# Designing a minibinder against a bacterial monooxygenase

The target is a bacterial monooxygenase.

Target sequence: MSSTMISGPRRKVALGLMKSEEADVTIEVLEAKYPDVEVHDFGTYWKIEGEGELRVEMDEIAEAIGRPMQLSQWLVIMATFVGRAHAGGDYFLVTSEMSYLEGDEAEAPGPTGS

Starting binder: GMSFDEEFKQKAIILAKERGYKAEINKKDYLIIDFGDYRLLFKFGKDKKSFMMKLKPKKSLDYDSPEAKFLKEIFEILMDFLIKNQ

Computed backbone of the complex, before any changes:
């Protein structure tokens, strides 16, 4: 258990992918790679939730979908994500490690001093 | 001088202007681009290697639409910067 004074859930990460063949394939790849992944249907997009990190390799997507896949192409279906993103030439990674530092939505204690 | 994160933001703003779109940097250092019916929000993390990003609304883009082509170009520029700064 983490030893902070005020502690809540902080290890969730998520990808919000607009429904598409690319999203379906990404889900298949991630479910095989991460046994604790959960997929939720939000109507126009899928929310793919994981613990700690989710890493998408473009060559794995390309193999699964049967055609080349560039990261810039794949990113077009990315509606949102929960966590902090890292990307290289052929991968996308979202981690929970950075989300606690910025206080995006998790640190909204109310407007008192400003 | 100009840092890579500032250079990316400048190039993104220039591209948006070339397409007739609006782009600005807000008080919290988010790059905000309005293009067609969509808005992209983007901010580098403090390490300048990670980022936060949100696309609104969460609706499918036609891959042949000007909006999807613009996004792809933005992401190509972003990838070039991220690869060069590893």
């Amino acid at each position: 258990m983490s030893s902070t004074m005020i502690s809540g859930p902080r290890r969730k990460v998520a990808l919000g992918l607009m429904k598409s063949e690319e999203a379906d394939v990404t889900i298949e790849v991630l479910e095989a790679k991460y046994p604790d992944v959960e997929v939720h249907d939000f109507g126009t997009y899928w929310k793919i939730e994981g613990e700690g990190e989710l890493r998408v390799e473009m060559d794995e997507i390309a193999e699964a979908i049967g055609r080349p896949m560039q990261l810039s192409q794949w990113l077009v279906i990315m509606a949102t994500f929960v966590g902090r993103a890292h990307a290289g030439g052929d991968y996308f990674l979202v981690t929970s490690e950075m989300s606690y530092l910025e206080g995006d939505e998790a640190e909204a204690p109310g407007p008192t001093g400003s | 001088g100009m840092s890579f994160d500032e250079e990316f933001k400048q190039k993104a703003i220039i591209l948006a202007k070339e397409r007739g779109y609006k782009a600005e940097i807000n008080k919290k250092d988010y790059l905000i681009i309005d293009f067609g019916d969509y808005r992209l929000l983007f901010k580098f993390g403090k390490d300048k290697k990670s980022f936060m990003m949100k696309l609104k609304p969460k609706k499918s883009l036609d891959y042949d639409s000007p909006e999807a082509k613009f996004l792809k170009e933005i992401f190509e520029i972003l990838m070039d910067f991220l690869i060069k700064n590893q």

Nothing was tested in the laboratory; every structure and every effect on binding here is a model's prediction.

## The binder's fourth strand and second helix

Step 1. After M53K and L82P, how well is the starting binder predicted to bind?

Result: Probably less well than before. Strand residue M53 lies against target F81, and helix residue L82 against target A87; the variant has no reliable docked position. Either a charge beside an aromatic ring or a helix-breaking proline could be responsible. The starting design remains the template, the best design so far.

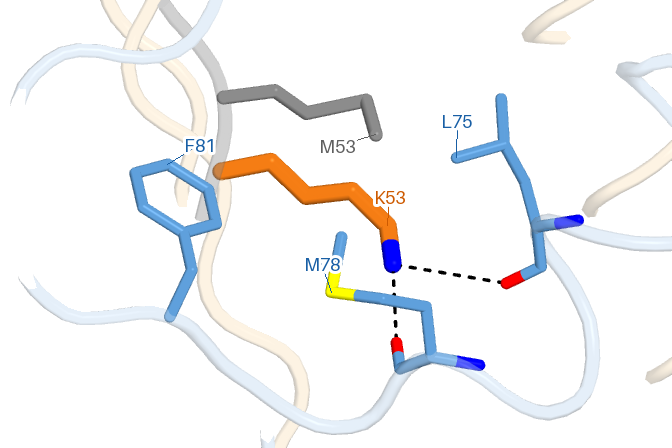
M53K near target L75, M78 and F81, with the old side chain gray, the new one orange and target residues blue. Each close-up shows one of several predicted models, with close polar atoms joined by dashes; some don't hold up in repeat predictions, and the text doesn't count them.

Step 2. Do F51M, L55V and K72N impair predicted binding?

Result: Yes, severely. In the template, F51 nestles among target F81, A85, H86, A87 and F92, L55 pairs its backbone with target A79, and K72 touches target Q73 and V76. The variant cannot be placed confidently, leaving the culprit unclear.

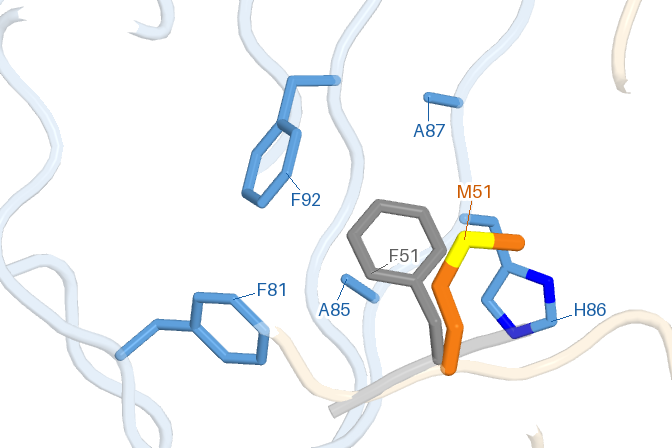
F51M, overlaid on the earlier pose, with target F81, A85, H86, A87 and F92.

Step 3. Would S50T with M79L be considered affinity-maturing?

Result: Yes, predicted affinity rises. Loop residue T50 keeps serine's contacts with target R84 and H86, adding A85 and a hydrogen bond to R84. On the helix, L79 still touches target L71 but trades A87 for S72. Binder S60 also gains a hydrogen bond to target K19's backbone. Either mutation may help, and both enter the template.

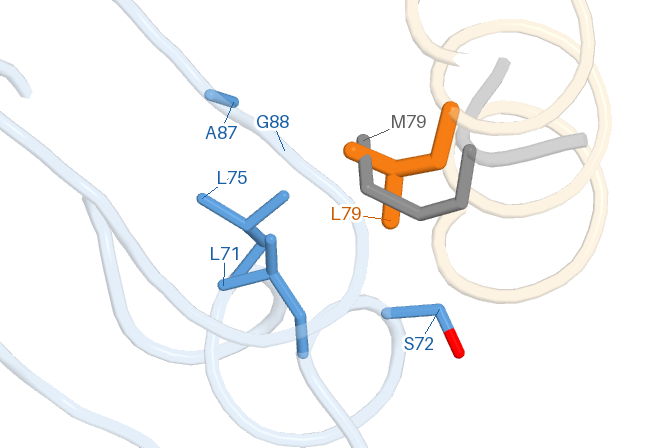
M79L with target L71, S72, L75, A87 and G88.

Step 4. Is predicted binding impaired by K46F, M53K and K58I?

Result: Yes, badly. The template's K46 touches target D104, M53 meets target M78 and F81, and loop residue K58 lies along target Y45, A79 and T80. No convincing complex emerges. M53K recurs here, hinting that charge suits that greasy spot poorly.

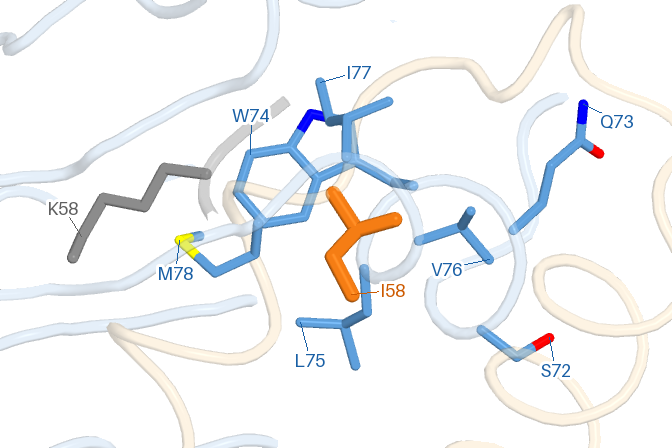
K58I, overlaid on the earlier pose, with target residues S72 through M78.

Step 5. After F75Y, how well should the binder bind?

Result: Probably better than before. Both rings rest on S72, L75 and V76 of the target's helix, so these contacts do not explain the gain. Elsewhere, binder M53 adds a backbone hydrogen bond to target T80. Y75 joins the template.

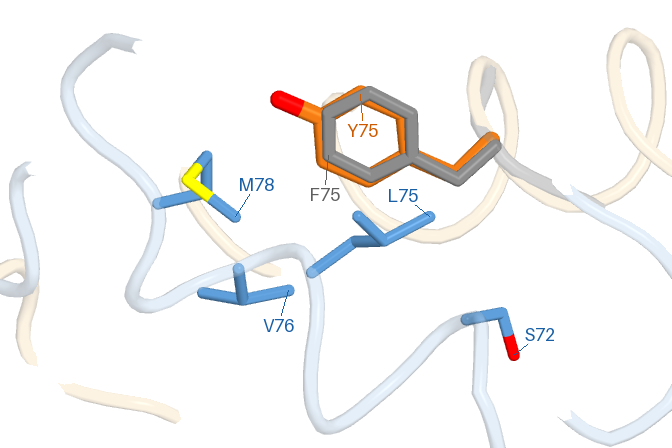
F75Y with target S72, L75, V76 and M78.

Step 6. Do Y75E and E76L impair modelled binding?

Result: Yes, greatly. The binder docks differently, with E75 leaving target S72, L75 and V76 and merely grazing M78, A79 and T80. Binder position 76 loses its faint contact with target S72. A carboxylate is plausibly a poor substitute for a ring on this largely nonpolar surface.

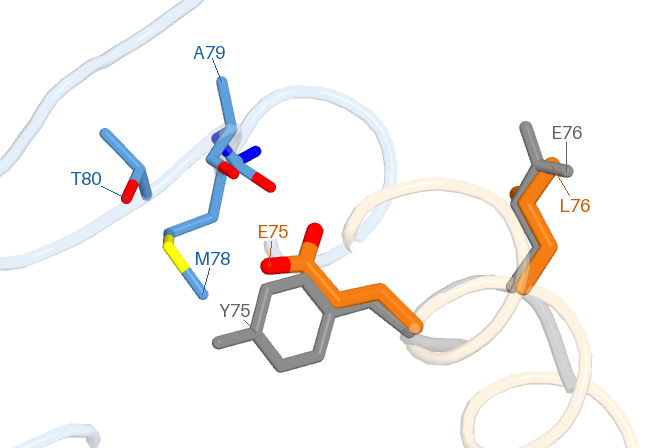
Y75E and E76L, with the old binder overlaid on the new pose, near target M78, A79 and T80.

## The strand and its flanking loops

Step 7. Would T50E, F51S and S60E count as affinity-maturing?

Result: No, predicted affinity falls sharply. The template's T50 covers target R84 to H86, F51 sits among target F81, A85, A87 and F92, and S60 bonds to target K19. The variant finds no dependable pose. Serine would leave the space around F51 largely empty, though the glutamates may also hurt.

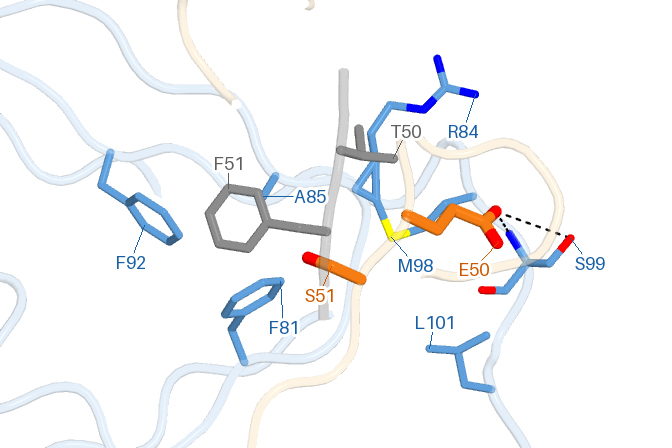
F51S and T50E near target F81, R84, A85 and F92.

Step 8. Is binding expected to suffer from F51L, L55F and L79V?

Result: Yes, heavily. L51 keeps only target F81 and loses the backbone bond to A85. V79 keeps target L71 but loses S72 and L75, while F55 preserves leucine's contacts. The pose shifts, suggesting that being hydrophobic is not enough if a side chain is too small.

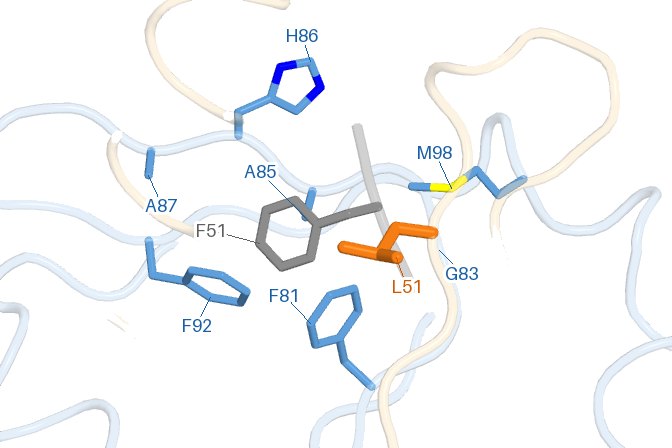
F51L near target F81, A85, A87 and F92.

Step 9. After S60E alone, how well is the binder predicted to bind?

Result: Probably far less well. Serine's hydrogen bond to target K19's backbone gives way to contact with target F42 and a salt bridge with target K47. The binder shifts, and its M53 loses target M78 and T80. The new charge pair apparently cannot repay that disruption.

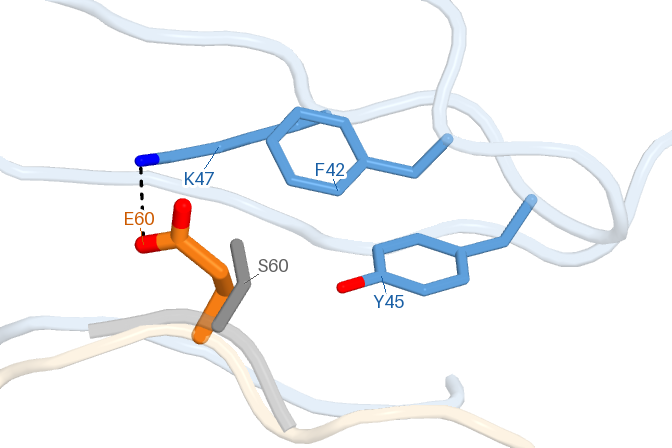
S60E, with the old binder overlaid on the new pose, near target F42, Y45 and K47.

Step 10. Do D47H and K59Y impair predicted binding?

Result: Yes, markedly. Loop residue D47 forms a salt bridge with target R84, whereas H47 only brushes target L101. Y59 gives up lysine's contact with target T44, and binder K58 loses its backbone bond there. Both flanking loops seem to loosen.

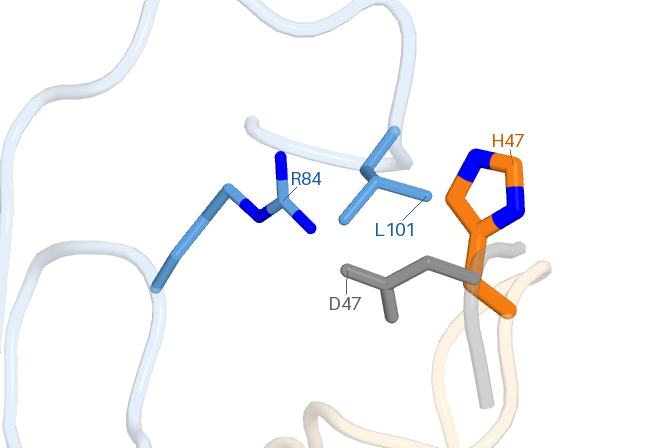
D47H with target R84 and L101.

Step 11. Would D47F, K54A and L79P mature affinity?

Result: No, modelled affinity erodes steeply. F47 cannot keep the salt bridge to target R84, and position 54 is marginal before and after. P79 retains target S72 but loses L71 and L75, and the binder docks differently. Proline may distort the helix as well as remove its packing.

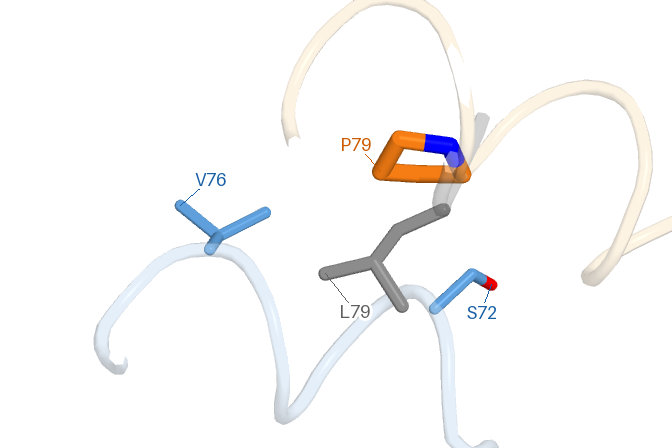
L79P, with the old binder overlaid on the new pose, near target S72 and V76.

Step 12. Is predicted binding impaired by T50H, M52Y and M53A?

Result: Not at all; it is greatly enhanced. H50 stays against target R84 and H86. Where M52 only skims target F81 and L101, Y52 hydrogen-bonds to target E97, whose carboxylate suits a hydroxyl donor. A53 lets go of target M78 and T80 but still touches F81. Binder Y63 and E76 also gain contacts with the target's helix. No mutation can be credited alone, and all three enter the template.

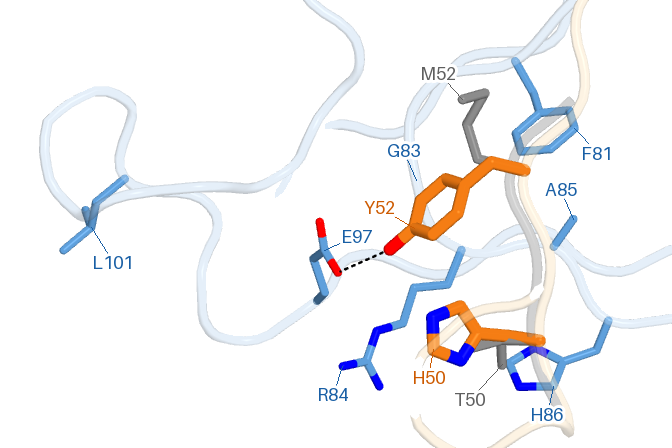
T50H and M52Y near target F81, R84, H86 and E97.

## The helix face and the target's aromatic patch

Step 13. After Y30F and E76K, how well should the binder bind?

Result: Probably much less well. Position 30, on the binder's second strand, goes from no stable contact to grazing target E102. Reversing the charge at 76 loses target S72, the pose shifts, and binder Y63 leaves target Q73 and V76. Position 76 is the likelier cause, being at the interface.

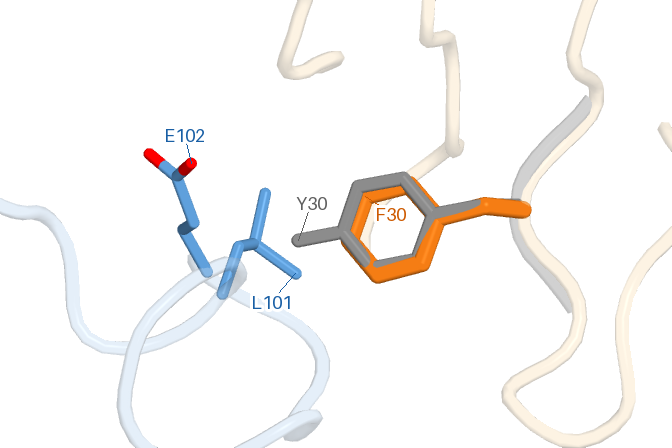
Y30F, with the old binder overlaid on the new pose, near target L101 and E102.

Step 14. Does Y75S impair computed binding?

Result: Yes, strongly. Serine still touches target S72 and L75, but binder S60 and Y63 lose their hydrogen bonds to target K19 and Q73. The large ring may hold the binder at an angle that lets this loop engage; a hydroxyl alone is insufficient.

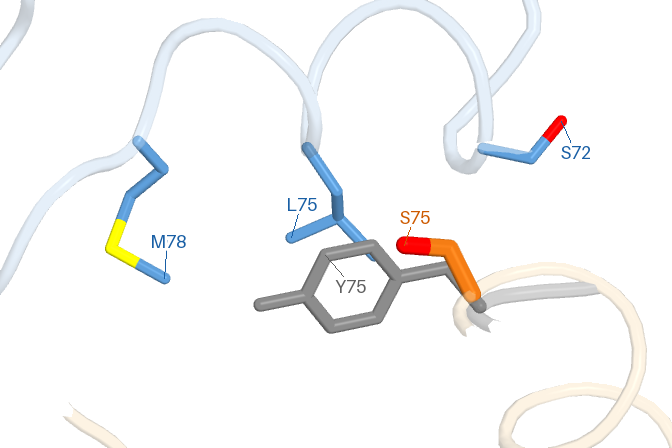
Y75S with target S72, L75 and M78.

Step 15. Would F51K be considered affinity-maturing?

Result: No, predicted affinity drops drastically. Phenylalanine fits among target F81, A85, H86, A87 and F92, but with lysine no trustworthy pose remains. This single mutation isolates the importance of position 51, probably because the patch wants a ring and offers no acidic partner.

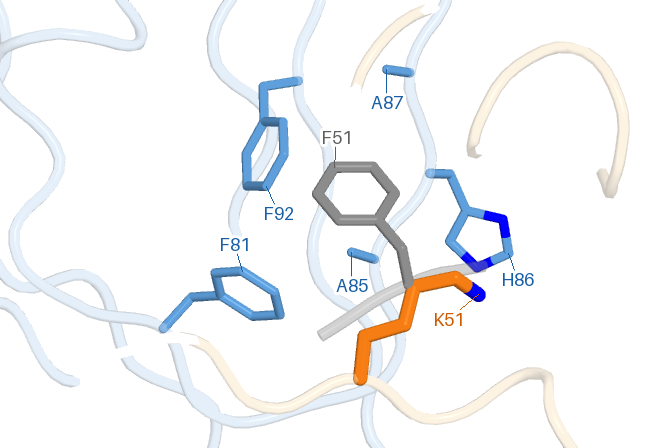
F51K with target F81, A85, H86, A87 and F92.

Step 16. Is modelled binding impaired by A53T, K58L and Y75M?

Result: Yes, deeply. The template's A53 meets target F81, K58 spans target T44, Y45, A79 and T80, and Y75 rests on target S72 and L75. The variant's placement is uncertain. Losing the ring at 75 may contribute, but the effects cannot be separated.

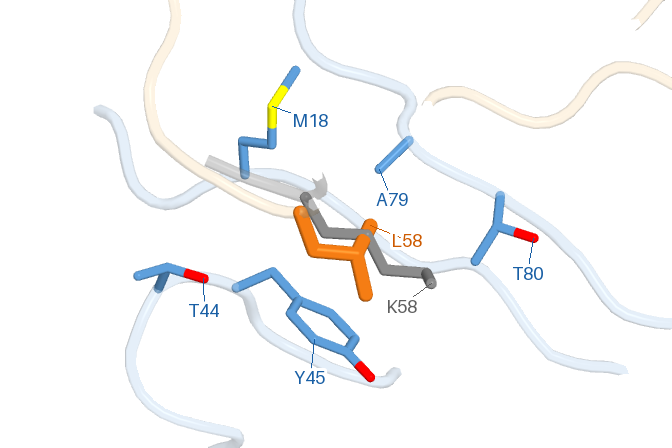
K58L, overlaid on the earlier pose, with target M18, T44, Y45, A79 and T80.

Step 17. After A53R, K58S and L79I, how well is the binder predicted to bind?

Result: Probably far less well. R53 keeps target F81 and adds hydrogen bonds to the backbone of target M78 and A79. However, the shorter S58 loses target A79 and T80, and I79 loses target L75. The lost packing may outweigh the new bonds.

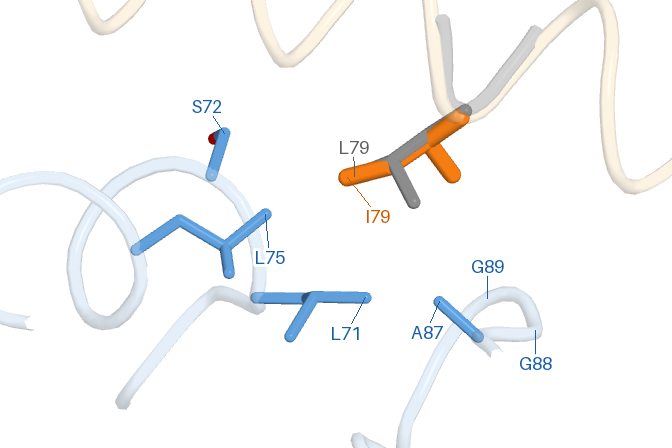
L79I near target L71, S72, L75 and A87.

## What the target wants

The best design comes from step 12. It carries S50H, M52Y, M53A, F75Y and M79L, and is predicted to bind far better than the start, with a confidently modelled interface.

Final binder: GMSFDEEFKQKAIILAKERGYKAEINKKDYLIIDFGDYRLLFKFGKDKKHFYAKLKPKKSLDYDSPEAKFLKEIYEILLDFLIKNQ

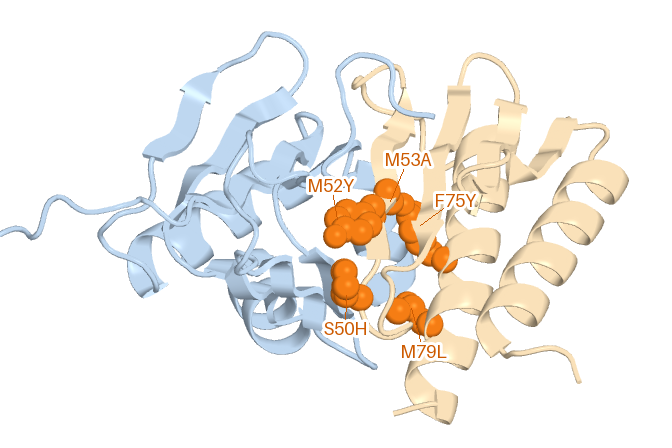
The final complex, with the target pale blue, the binder pale orange and side chains that differ from the start as orange spheres.

The predictions favor a binder strand that pairs with the target's backbone through positions 51 and 55, with phenylalanine at 51 against target F81 and F92. Around it, they favor H50, Y52 and A53 as a set, with tyrosine's hydroxyl reaching target E97.

On the binder's helix, they favor an aromatic residue at 75, preferably tyrosine, and leucine at 79, together covering target L71, S72 and L75. In the connecting loop, a small serine at 60 suits target K19's backbone. Binder D47, K58 and E76 look worth keeping, although none was changed alone.

The predictions disfavor helix prolines, charges at 51, 53, 60 or 75, and shrinking the side chains at 51, 75 or 79, though several of these lessons rest on combined mutations. A new salt bridge or hydrogen bond is not expected to help if it costs the surrounding fit.